The surface the binder covers is a continuous patch on the target, a COG4315 family predicted lipoprotein from Cytophagales, where short helical stretches meet loops. The binder is an antibody Fv. Structures and binding outcomes alike are computed from modeled complexes of the two proteins; nothing here is measured.

Target sequence: MGKTLYGFKNDKFNKNNYTNQNAAHDAVWPIYETDQIVVPSTLDKNNFGSITLFGKKQLTYKGWPLYYFDQDGNTRGANKGISFPRAGVWPVVNKDIAAAPQ

Starting design, the first incumbent: VH: EVKLVESGGGLVKPGGSLKLSCAASGFSVDNYPMSWVRQTADKRLEWVASILFANLEYYSGSVKGRFTISRDIARNILYLQMSSLRSEDTAMYYCARNTLRGPWFDYWGQGTLVTVSA VL: DVVVTQTPLSLPVSLGDQASISCRSSQSVLASGGNNYFEWYLQKPGQSPKLLIYKISNRASGVPDRFSGSGSGTDFTLKISRVEAEDLGVYYCFQRGSDTDTFGGGTKLEIK

Here is the predicted structure of the unmutated complex.
């Protein structure tokens, strides 16, 4: 895949505080959906979990619900979401990220 | 049709308080970042505050600690609570919607005038 | 804090002239993620500001092709190839920052 994965600053451990079922809103930061455990190769496989919201399964890493940023498209290594809408709101998830707060 | 209508401006003495409202229609204020921008008599524009997803708030240095941006999702209204007002806060205050893509400000209201004078 | 310096403050022109407006920012717009959050707005008398250019060089819908934006890093330029009466007003550049947003000081385009 190669697409950058993000967390949301105001999420909690295994809790998505962003997605609200408005199509335009949710499409900016689509959730990383999975029907099974398919893990990004750059992350530690032992730190994945999942949550269920609105009938879909979202992959988590160290408790961070995972998202894409729509404006990255399918471009490998794109990370435009690190500054949209402002820096620090959507941190990139790497293997050494601190666990999401409880 | 997206529409933004500001109200609540007026004359206030230094040190006073005023609450501005921005009634939104054509979208929900929960689904878009929103901002206040002001214009002083010399025509300078100054960003004042923004409210983002999950009520993340950002303020210019000139108003931080004195102004509070907030919203009422059920009524679809953006607010700016102003306190400790100073003469340099005199301006036309615009409500603006921030985009989910592309340019930062896509819709602006007509503005409401705040005058801070002894 | 980000400082955006816009020049000139006043730009008198004759109709049909080329006009050029410059902005210089204290912080590069290419700092992270390759984002190019630099924009131009026009405010005509009695109106709210209106978008002309976003992401440095993209014209907003309905903006004539006589308007062009360019620049990189910290230096940005708006050009109007042939000024028309409807182009008169105050032009502002704008940069989105990490914590704050910053407008340039404005350039009044007027008939000399």
């Amino acid at each position: 895949m190669g697409k950058t994965l993000y967390g949301f600053k105001n999420d909690k451990f295994n809790k998505n505080n962003y997605t609200n079922q408005n199509a335009a809103h949710d499409a900016v930061w689509p959730i990383y959906e999975t029907d099974q455990i398919v893990v990004p190769s750059t992350l530690d496989k032992n730190n994945f979990g999942s949550i269920t919201l609105f009938g879909k399964k979202q992959l988590t890493y160290k408790g961070w619900p995972l998202y894409y940023f729509d404006q990255d498209g399918n471009t490998r290594g794109a990370n435009k979401g690190i500054s949209f809408p402002r820096a620090g709101v959507w941190p990139v998830v790497n293997k050494d990220i601190a666990a999401a707060p409880q | 049709e997206v529409k933004l209508v500001e109200s609540g401006g007026g004359l206030v003495k230094p040190g006073g308080s005023l609450k501005l409202s921005c009634a939104a229609s054509g979208f929900s204020v929960d689904n878009y970042p929103m901002s206040w921008v002001r214009q002083t008599a010399d025509k300078r524009l100054e960003w004042v505050a923004s409210i983002l997803f999950a009520n993340l708030e950002y303020y210019s240095g000139s108003v931080k600690g004195r102004f509070t941006i907030s919203r009422d999702i059920a009524r679809n209204i953006l607010y700016l609570q102003m306190s400790s007002l100073r003469s340099e806060d005199t301006a036309m205050y615009y409500c603006a919607r921030n985009t989910l893509r592309g340019p930062w400000f896509d819709y602006w209201g007509q503005g409401t005038l705040v005058t801070v004078s002894a | 804090d980000v400082v955006v310096t816009q020049t000139p403050l006043s730009l008198p022109v004759s109709l049909g002239d080329q006009a050029s407006i410059s902005c210089r920012s204290s912080q590069s717009v290419l700092a992270s993620g390759g984002n190019n959050y630099f924009e131009w707005y026009l405010q005509k008398p009695g109106q709210s500001p209106k978008l002309l250019i976003y992401k440095i060089s993209n014209r907003a819908s309905g903006v004539p092709d006589r308007f062009s934006g360019s620049g990189s890093g910290t230096d940005f330029t708006l050009k109007i190839s042939r000024v028309e009466a409807e182009d008169l007003g105050v032009y502002y550049c704008f940069q989105r920052g990490s914590d704050t947003d910053t407008f340039g000081g404005g350039t009044k385009l007027e008939i000399k």

Binder residues carry the prefix H: (heavy chain) or L: (light chain), numbered sequentially along each chain; residues without a prefix belong to the target. The patch has three parts. F8, N10, N22 and H25 face the first two heavy-chain loops. A24, V28 and D70 face the third, where H:R101 forms a salt bridge with D70. K80, S83, P85 and R86 lie toward the light chain, whose L:D101 pairs with the positive charge of R86.

### Variant 1: H:52, L to Y

H:L52 sits in the second heavy-chain loop and packs against P85 and R86. The replacement is L to Y at position H:52. The modeled complex suggests that this replacement, versus the incumbent, tightens binding to the target, and it is carried forward. H:Y52 keeps the contact with P85 and hydrogen-bonds to R86. A likely reason is that tyrosine adds a polar group to a ring, where leucine offers only a greasy surface. Nearby, H:D30 gains a hydrogen bond to N22.

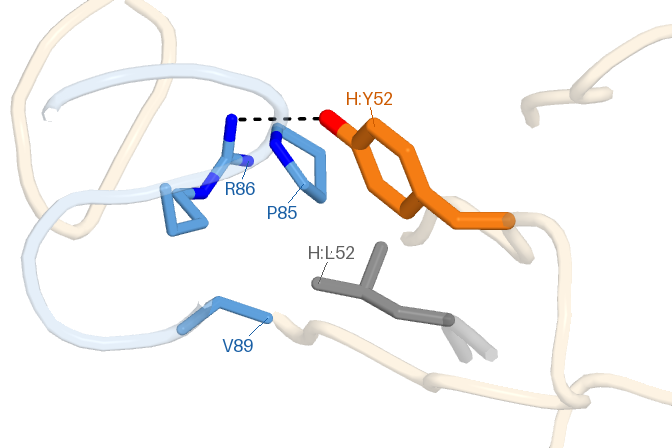
Close-up of L to Y at H:52, with the old side chain gray, the new one orange, and target residues P85, R86 and V89 blue. Throughout, dashed lines are the polar contacts of just the one model drawn; the discussion ignores those that don't recur across predictions.

### Variant 2: H:58, Y to T, and L:37, Y to L

Two replacements come together. H:Y58, at the end of the second heavy-chain loop, packs on R86; L:Y37, in the first light-chain loop, only grazes S83 and F84. They become T and L. On this prediction, the pair would make binding weaker, so the incumbent stays. H:T58 still touches R86, while L:L37 has no lasting contact with the target. Losing two aromatic rings at the rim may be the cost, but the pair does not show which loss matters.

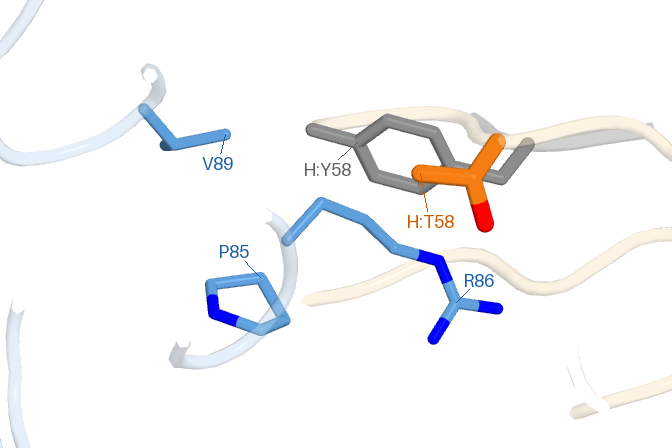
Close-up of Y to T at H:58, with target residues P85, R86 and V89.

### Variant 3: L:37, Y to N, and L:99, D to F

L:Y37 again makes only light contact with S83 and F84, and L:D99, in the third light-chain loop, lies at the edge of R86. The replacements are Y to N at L:37 and D to F at L:99. The variant's predicted binding falls far below the incumbent's, and the incumbent stays. The model places neither new side chain with confidence, so contacts cannot explain the drop. One plausible factor is the loss of a negative charge beside the positive R86, though the two replacements are not separated.

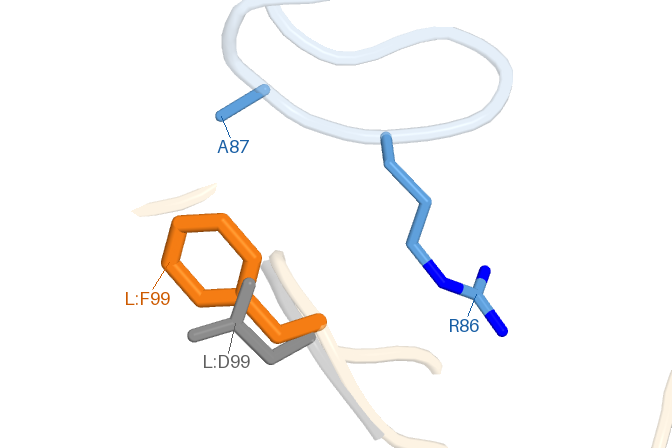
Close-up of D to F at L:99, with target residues R86 and A87.

### Variant 4: H:99, T to A, and L:35, N to L

H:T99, in the third heavy-chain loop, has no steady contact with the target. L:N35, in the first light-chain loop, hydrogen-bonds through its side chain to S83 and to the backbone of K80, and packs on K80. They become A and L. The modeled complex suggests that the pair tightens binding relative to the incumbent, and both are carried forward. H:A99 still touches nothing; L:L35 gives up the hydrogen bonds and packs on K80 and F84. Greasy contact with the F84 ring may repay the lost polar contacts, although the pair alone cannot assign the gain.

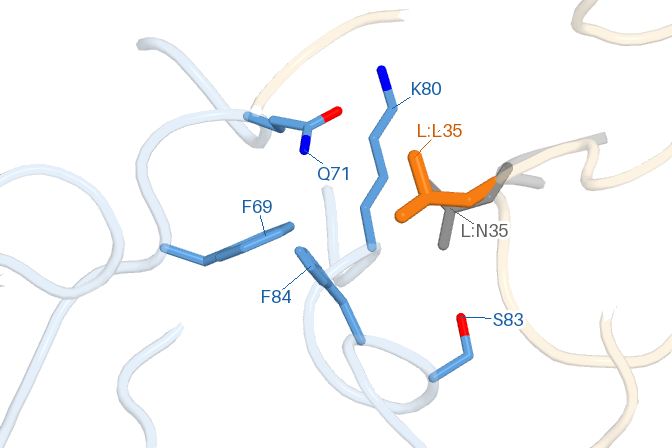
Close-up of N to L at L:35, with target residues F69, Q71, K80, S83 and F84.

### Variant 5: L:96, R to K

L:R96, in the third light-chain loop, hydrogen-bonds through its side chain to the backbone of P85, with its positive charge close to that of R86. The replacement is R to K at L:96. On this prediction, it would make binding no different, and the incumbent stays. L:K96 keeps the bond to P85 and adds one to the backbone of S83. Lysine is also long and positively charged, so it probably does the same job, with the same like charge near R86.

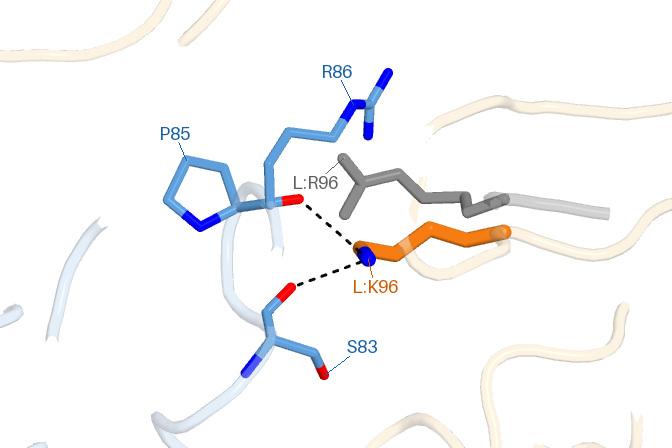
Close-up of R to K at L:96, with target residues S83, P85 and R86.

### Variant 6: L:37, Y to F

L:Y37 makes slight contact with F84. The replacement, Y to F at L:37, removes only the hydroxyl. The variant's predicted binding parallels the incumbent's, and the incumbent stays. L:F37 packs more fully on F84. The ring is retained, which suggests that the hydroxyl contributes little here.

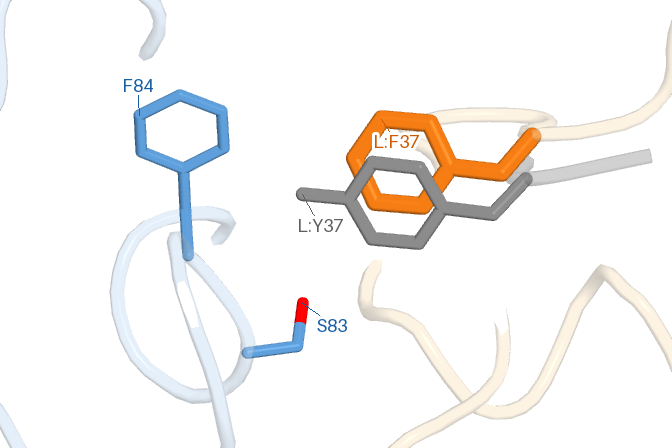
Close-up of Y to F at L:37, with target residues S83 and F84.

### Variant 7: H:100, L to I

H:L100, near the tip of the third heavy-chain loop, lies lightly against V28 and F84. The replacement is L to I at H:100. The modeled complex suggests that it tightens binding relative to the incumbent, and it is carried forward. H:I100 packs on F84, and its backbone hydrogen-bonds to Q71. The side chain of H:R101 now also reaches the backbone of A27. Leucine and isoleucine are equally greasy and similar in size, so the gain may owe more to how the loop settles than to the side chain's chemistry.

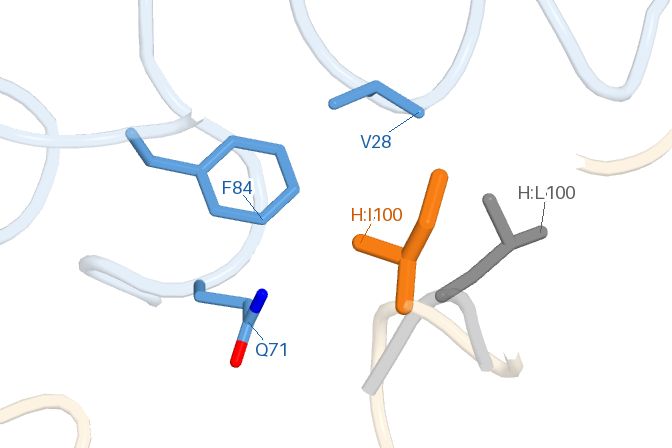
Close-up of L to I at H:100, with target residues V28, Q71 and F84.

### Variant 8: H:100, I to S

H:I100 now packs on F84 and holds Q71 through its backbone. The replacement is I to S at H:100. On this prediction, it would make binding weaker, and the incumbent stays. H:S100 only skims V28 and F84, the bond to Q71 is gone, and H:R101 loses its reach to A27. A small polar side chain likely offers the F84 ring too little greasy surface.

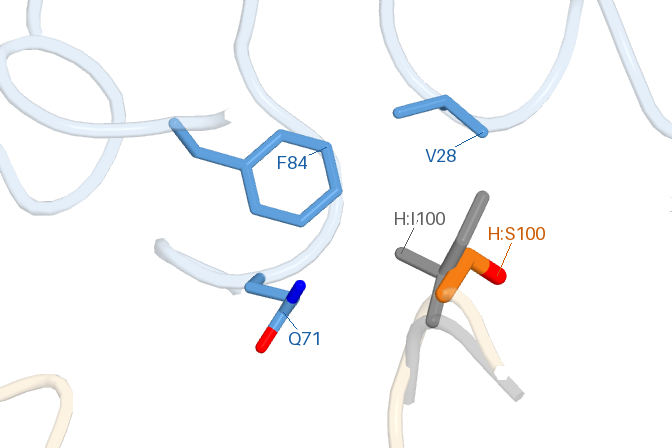
Close-up of I to S at H:100, with target residues V28, Q71 and F84.

### Variant 9: L:31, A to D, and L:96, R to K

L:A31, in the first light-chain loop, just reaches S83; L:R96 bonds to the backbone of P85 beside R86. They become D and K. The variant's predicted binding parallels the incumbent's, and the incumbent stays. L:D31 touches I82 only lightly, while L:K96 bonds to the backbones of S83 and P85. One new residue sits at the margin and the other keeps its predecessor's charge, which may be why little changes.

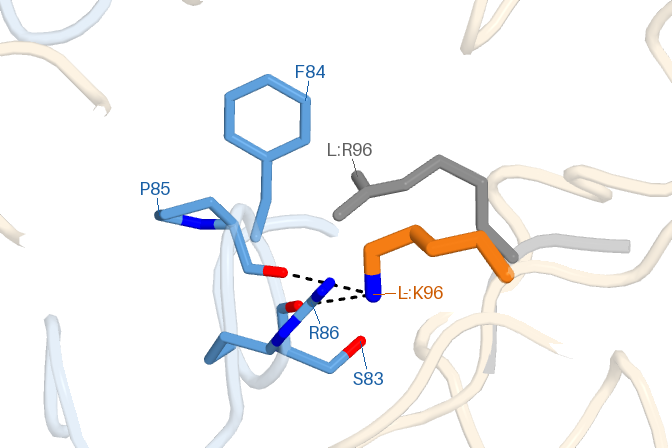
Close-up of R to K at L:96, with target residues S83, F84, P85 and R86.

### Variant 10: H:103, P to L

H:P103, in the third heavy-chain loop, has no steady contact with the target. The replacement is P to L at H:103. The modeled complex suggests that it does not change binding relative to the incumbent, which stays. H:L103 packs on F84 and P85, but H:I100 loses both F84 and Q71, and H:R101 loses its bond to A27. The new greasy contact seems to be paid for by its neighbors.

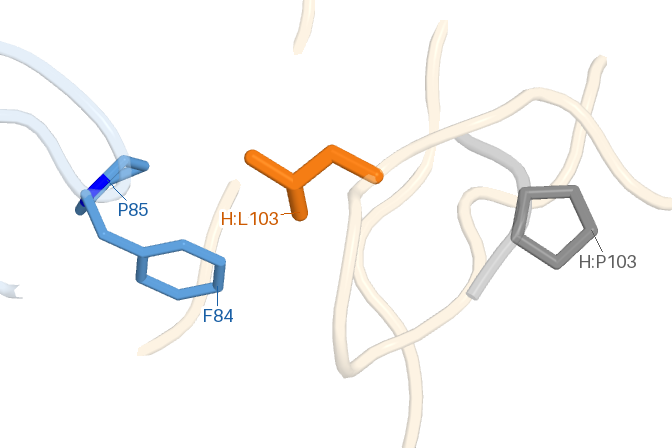
Close-up of P to L at H:103, the old binder laid onto the new pose, with target residues F84 and P85.

### Variant 11: H:103, P to L, and L:98, S to K

H:P103 is again without steady contact, and L:S98, in the third light-chain loop, pairs backbone to backbone with A87. They become L and K. On this prediction, the pair would make binding no different, and the incumbent stays. H:L103 again packs on F84 and P85 while H:I100 loses its contacts; L:K98 loses the A87 pairing and grazes R86. Gains and losses again appear to offset each other.

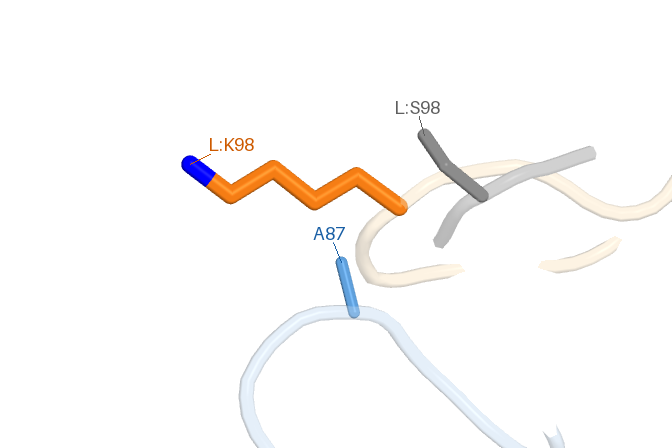
Close-up of S to K at L:98, with target residue A87.

### Variant 12: H:105, F to M

H:F105, at the end of the third heavy-chain loop, does not touch the target. The replacement is F to M at H:105. The variant's predicted binding parallels the incumbent's, and the incumbent stays. H:M105 makes no contact either, which fits the result, although the backbone pairing of L:S98 with A87 disappears.

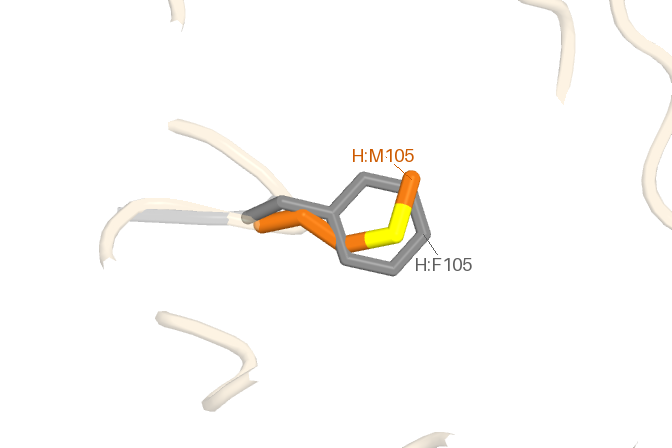
Close-up of F to M at H:105, with no target residue close enough to be drawn.

### Variant 13: L:98, S to K

L:S98 meets A87 through backbone pairing. The replacement, S to K at L:98, now stands alone. The modeled complex suggests that it does not change binding relative to the incumbent, which stays. L:K98 lies lightly against R86 and A87, and the backbone of L:G97 gains a hydrogen bond to R86, while H:R101 loses A27. Because the serine worked through its backbone, its side chain is probably of little consequence.

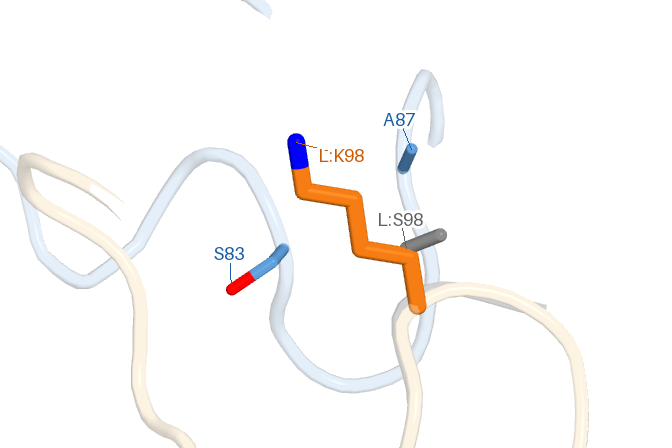
Close-up of S to K at L:98, with target residues S83 and A87.

### Variant 14: L:35, L to G

L:L35 packs on Q71, K80 and F84. The replacement is L to G at L:35. On this prediction, it would make binding weaker, and the incumbent stays. L:G35 has no steady contact, and L:Y37 also comes away from F84. Glycine has no side chain to fill the space, the likeliest reason for the loss.

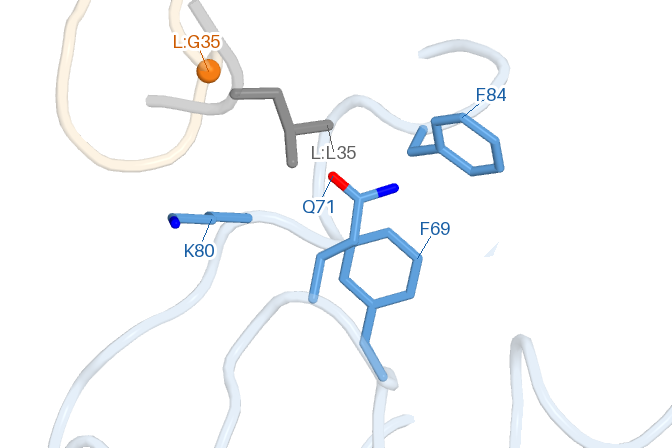
Close-up of L to G at L:35, with target residues F69, Q71, K80 and F84.

### Variant 15: H:53, F to M, and L:37, Y to A

H:F53, in the second heavy-chain loop, packs on A24, H25 and V28; L:Y37 packs on F84. They become M and A. The variant's predicted binding falls far below the incumbent's, and the incumbent stays. H:M53 keeps only H25, and L:A37 touches nothing steadily. Two aromatic rings are lost at once, which may explain the size of the drop but not how it divides.

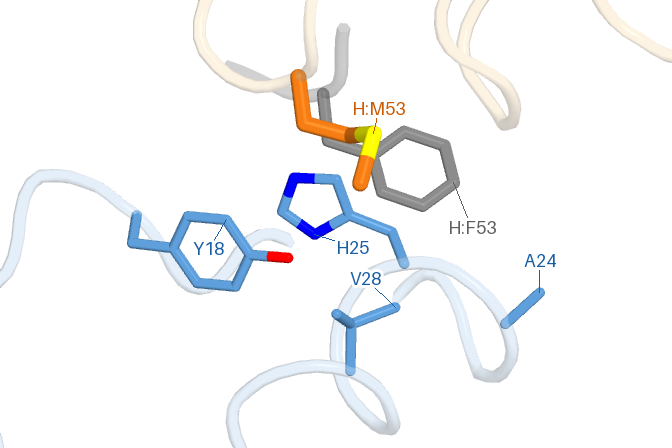
Close-up of F to M at H:53, with target residues Y18, A24, H25 and V28.

### Variant 16: H:56, L to V

H:L56, in the second heavy-chain loop, packs on F8. The replacement is L to V at H:56. The modeled complex suggests that it loosens binding greatly relative to the incumbent, which stays. H:V56 still packs on F8 and adds K9, while H:D30 and H:N31 lose their hydrogen bonds to N22. Valine's shorter side chain may fill the site less well, but the contacts do not account for so large a fall.

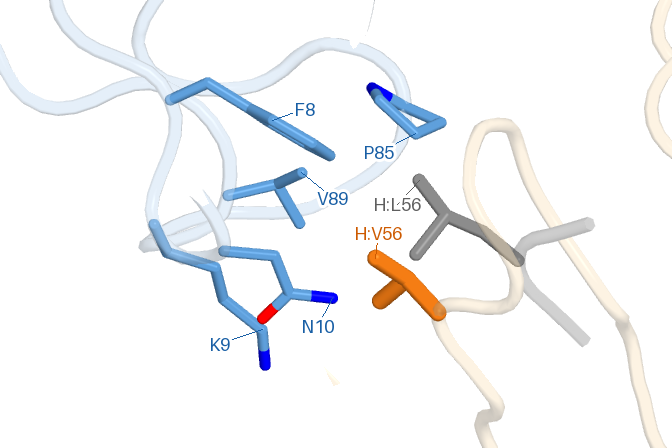
Close-up of L to V at H:56, with target residues F8, K9, N10, P85 and V89.

### What this target wants

The last incumbent, and the best design overall, is variant 7. It differs from the start by Y at H:52, A at H:99, I at H:100 and L at L:35, and its predicted binding is far stronger than the starting design's.

Final design: VH: EVKLVESGGGLVKPGGSLKLSCAASGFSVDNYPMSWVRQTADKRLEWVASIYFANLEYYSGSVKGRFTISRDIARNILYLQMSSLRSEDTAMYYCARNAIRGPWFDYWGQGTLVTVSA VL: DVVVTQTPLSLPVSLGDQASISCRSSQSVLASGGLNYFEWYLQKPGQSPKLLIYKISNRASGVPDRFSGSGSGTDFTLKISRVEAEDLGVYYCFQRGSDTDTFGGGTKLEIK

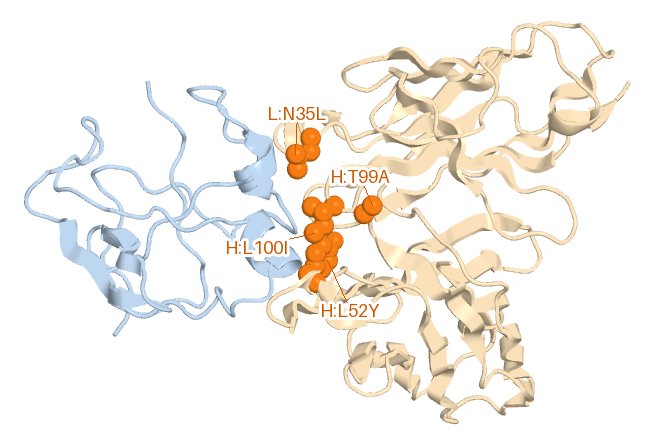
The whole final complex, with the target pale blue, the binder pale orange, and the side chains that differ from the start shown as orange spheres.

The predictions favor greasy side chains around F84. At H:100, isoleucine does better than leucine or serine. At L:35, leucine is favored over glycine, and probably over asparagine, though that comparison came with a change at H:99. At L:37, tyrosine and phenylalanine serve equally well; leucine, asparagine and alanine appear only in weaker pairs, so keeping a ring is the cautious choice.

Beside P85 and R86, tyrosine at H:52 is favored over leucine, although its hydrogen bond to R86 is not present in every model. Leucine at H:56, against F8, should not be shortened to valine. Phenylalanine at H:53 and tyrosine at H:58 are best kept, with the caution that each was changed only alongside L:37.

R86 and D70 call for opposite charges, which L:D101 and H:R101 supply in the final model. Replacing L:D99 near R86 looks risky, but was not tested alone. L:96 accepts arginine or lysine, and L:98 serine or lysine. At H:103 and H:105, the replacements tried bring no predicted gain: a new contact helps little if neighboring residues lose theirs.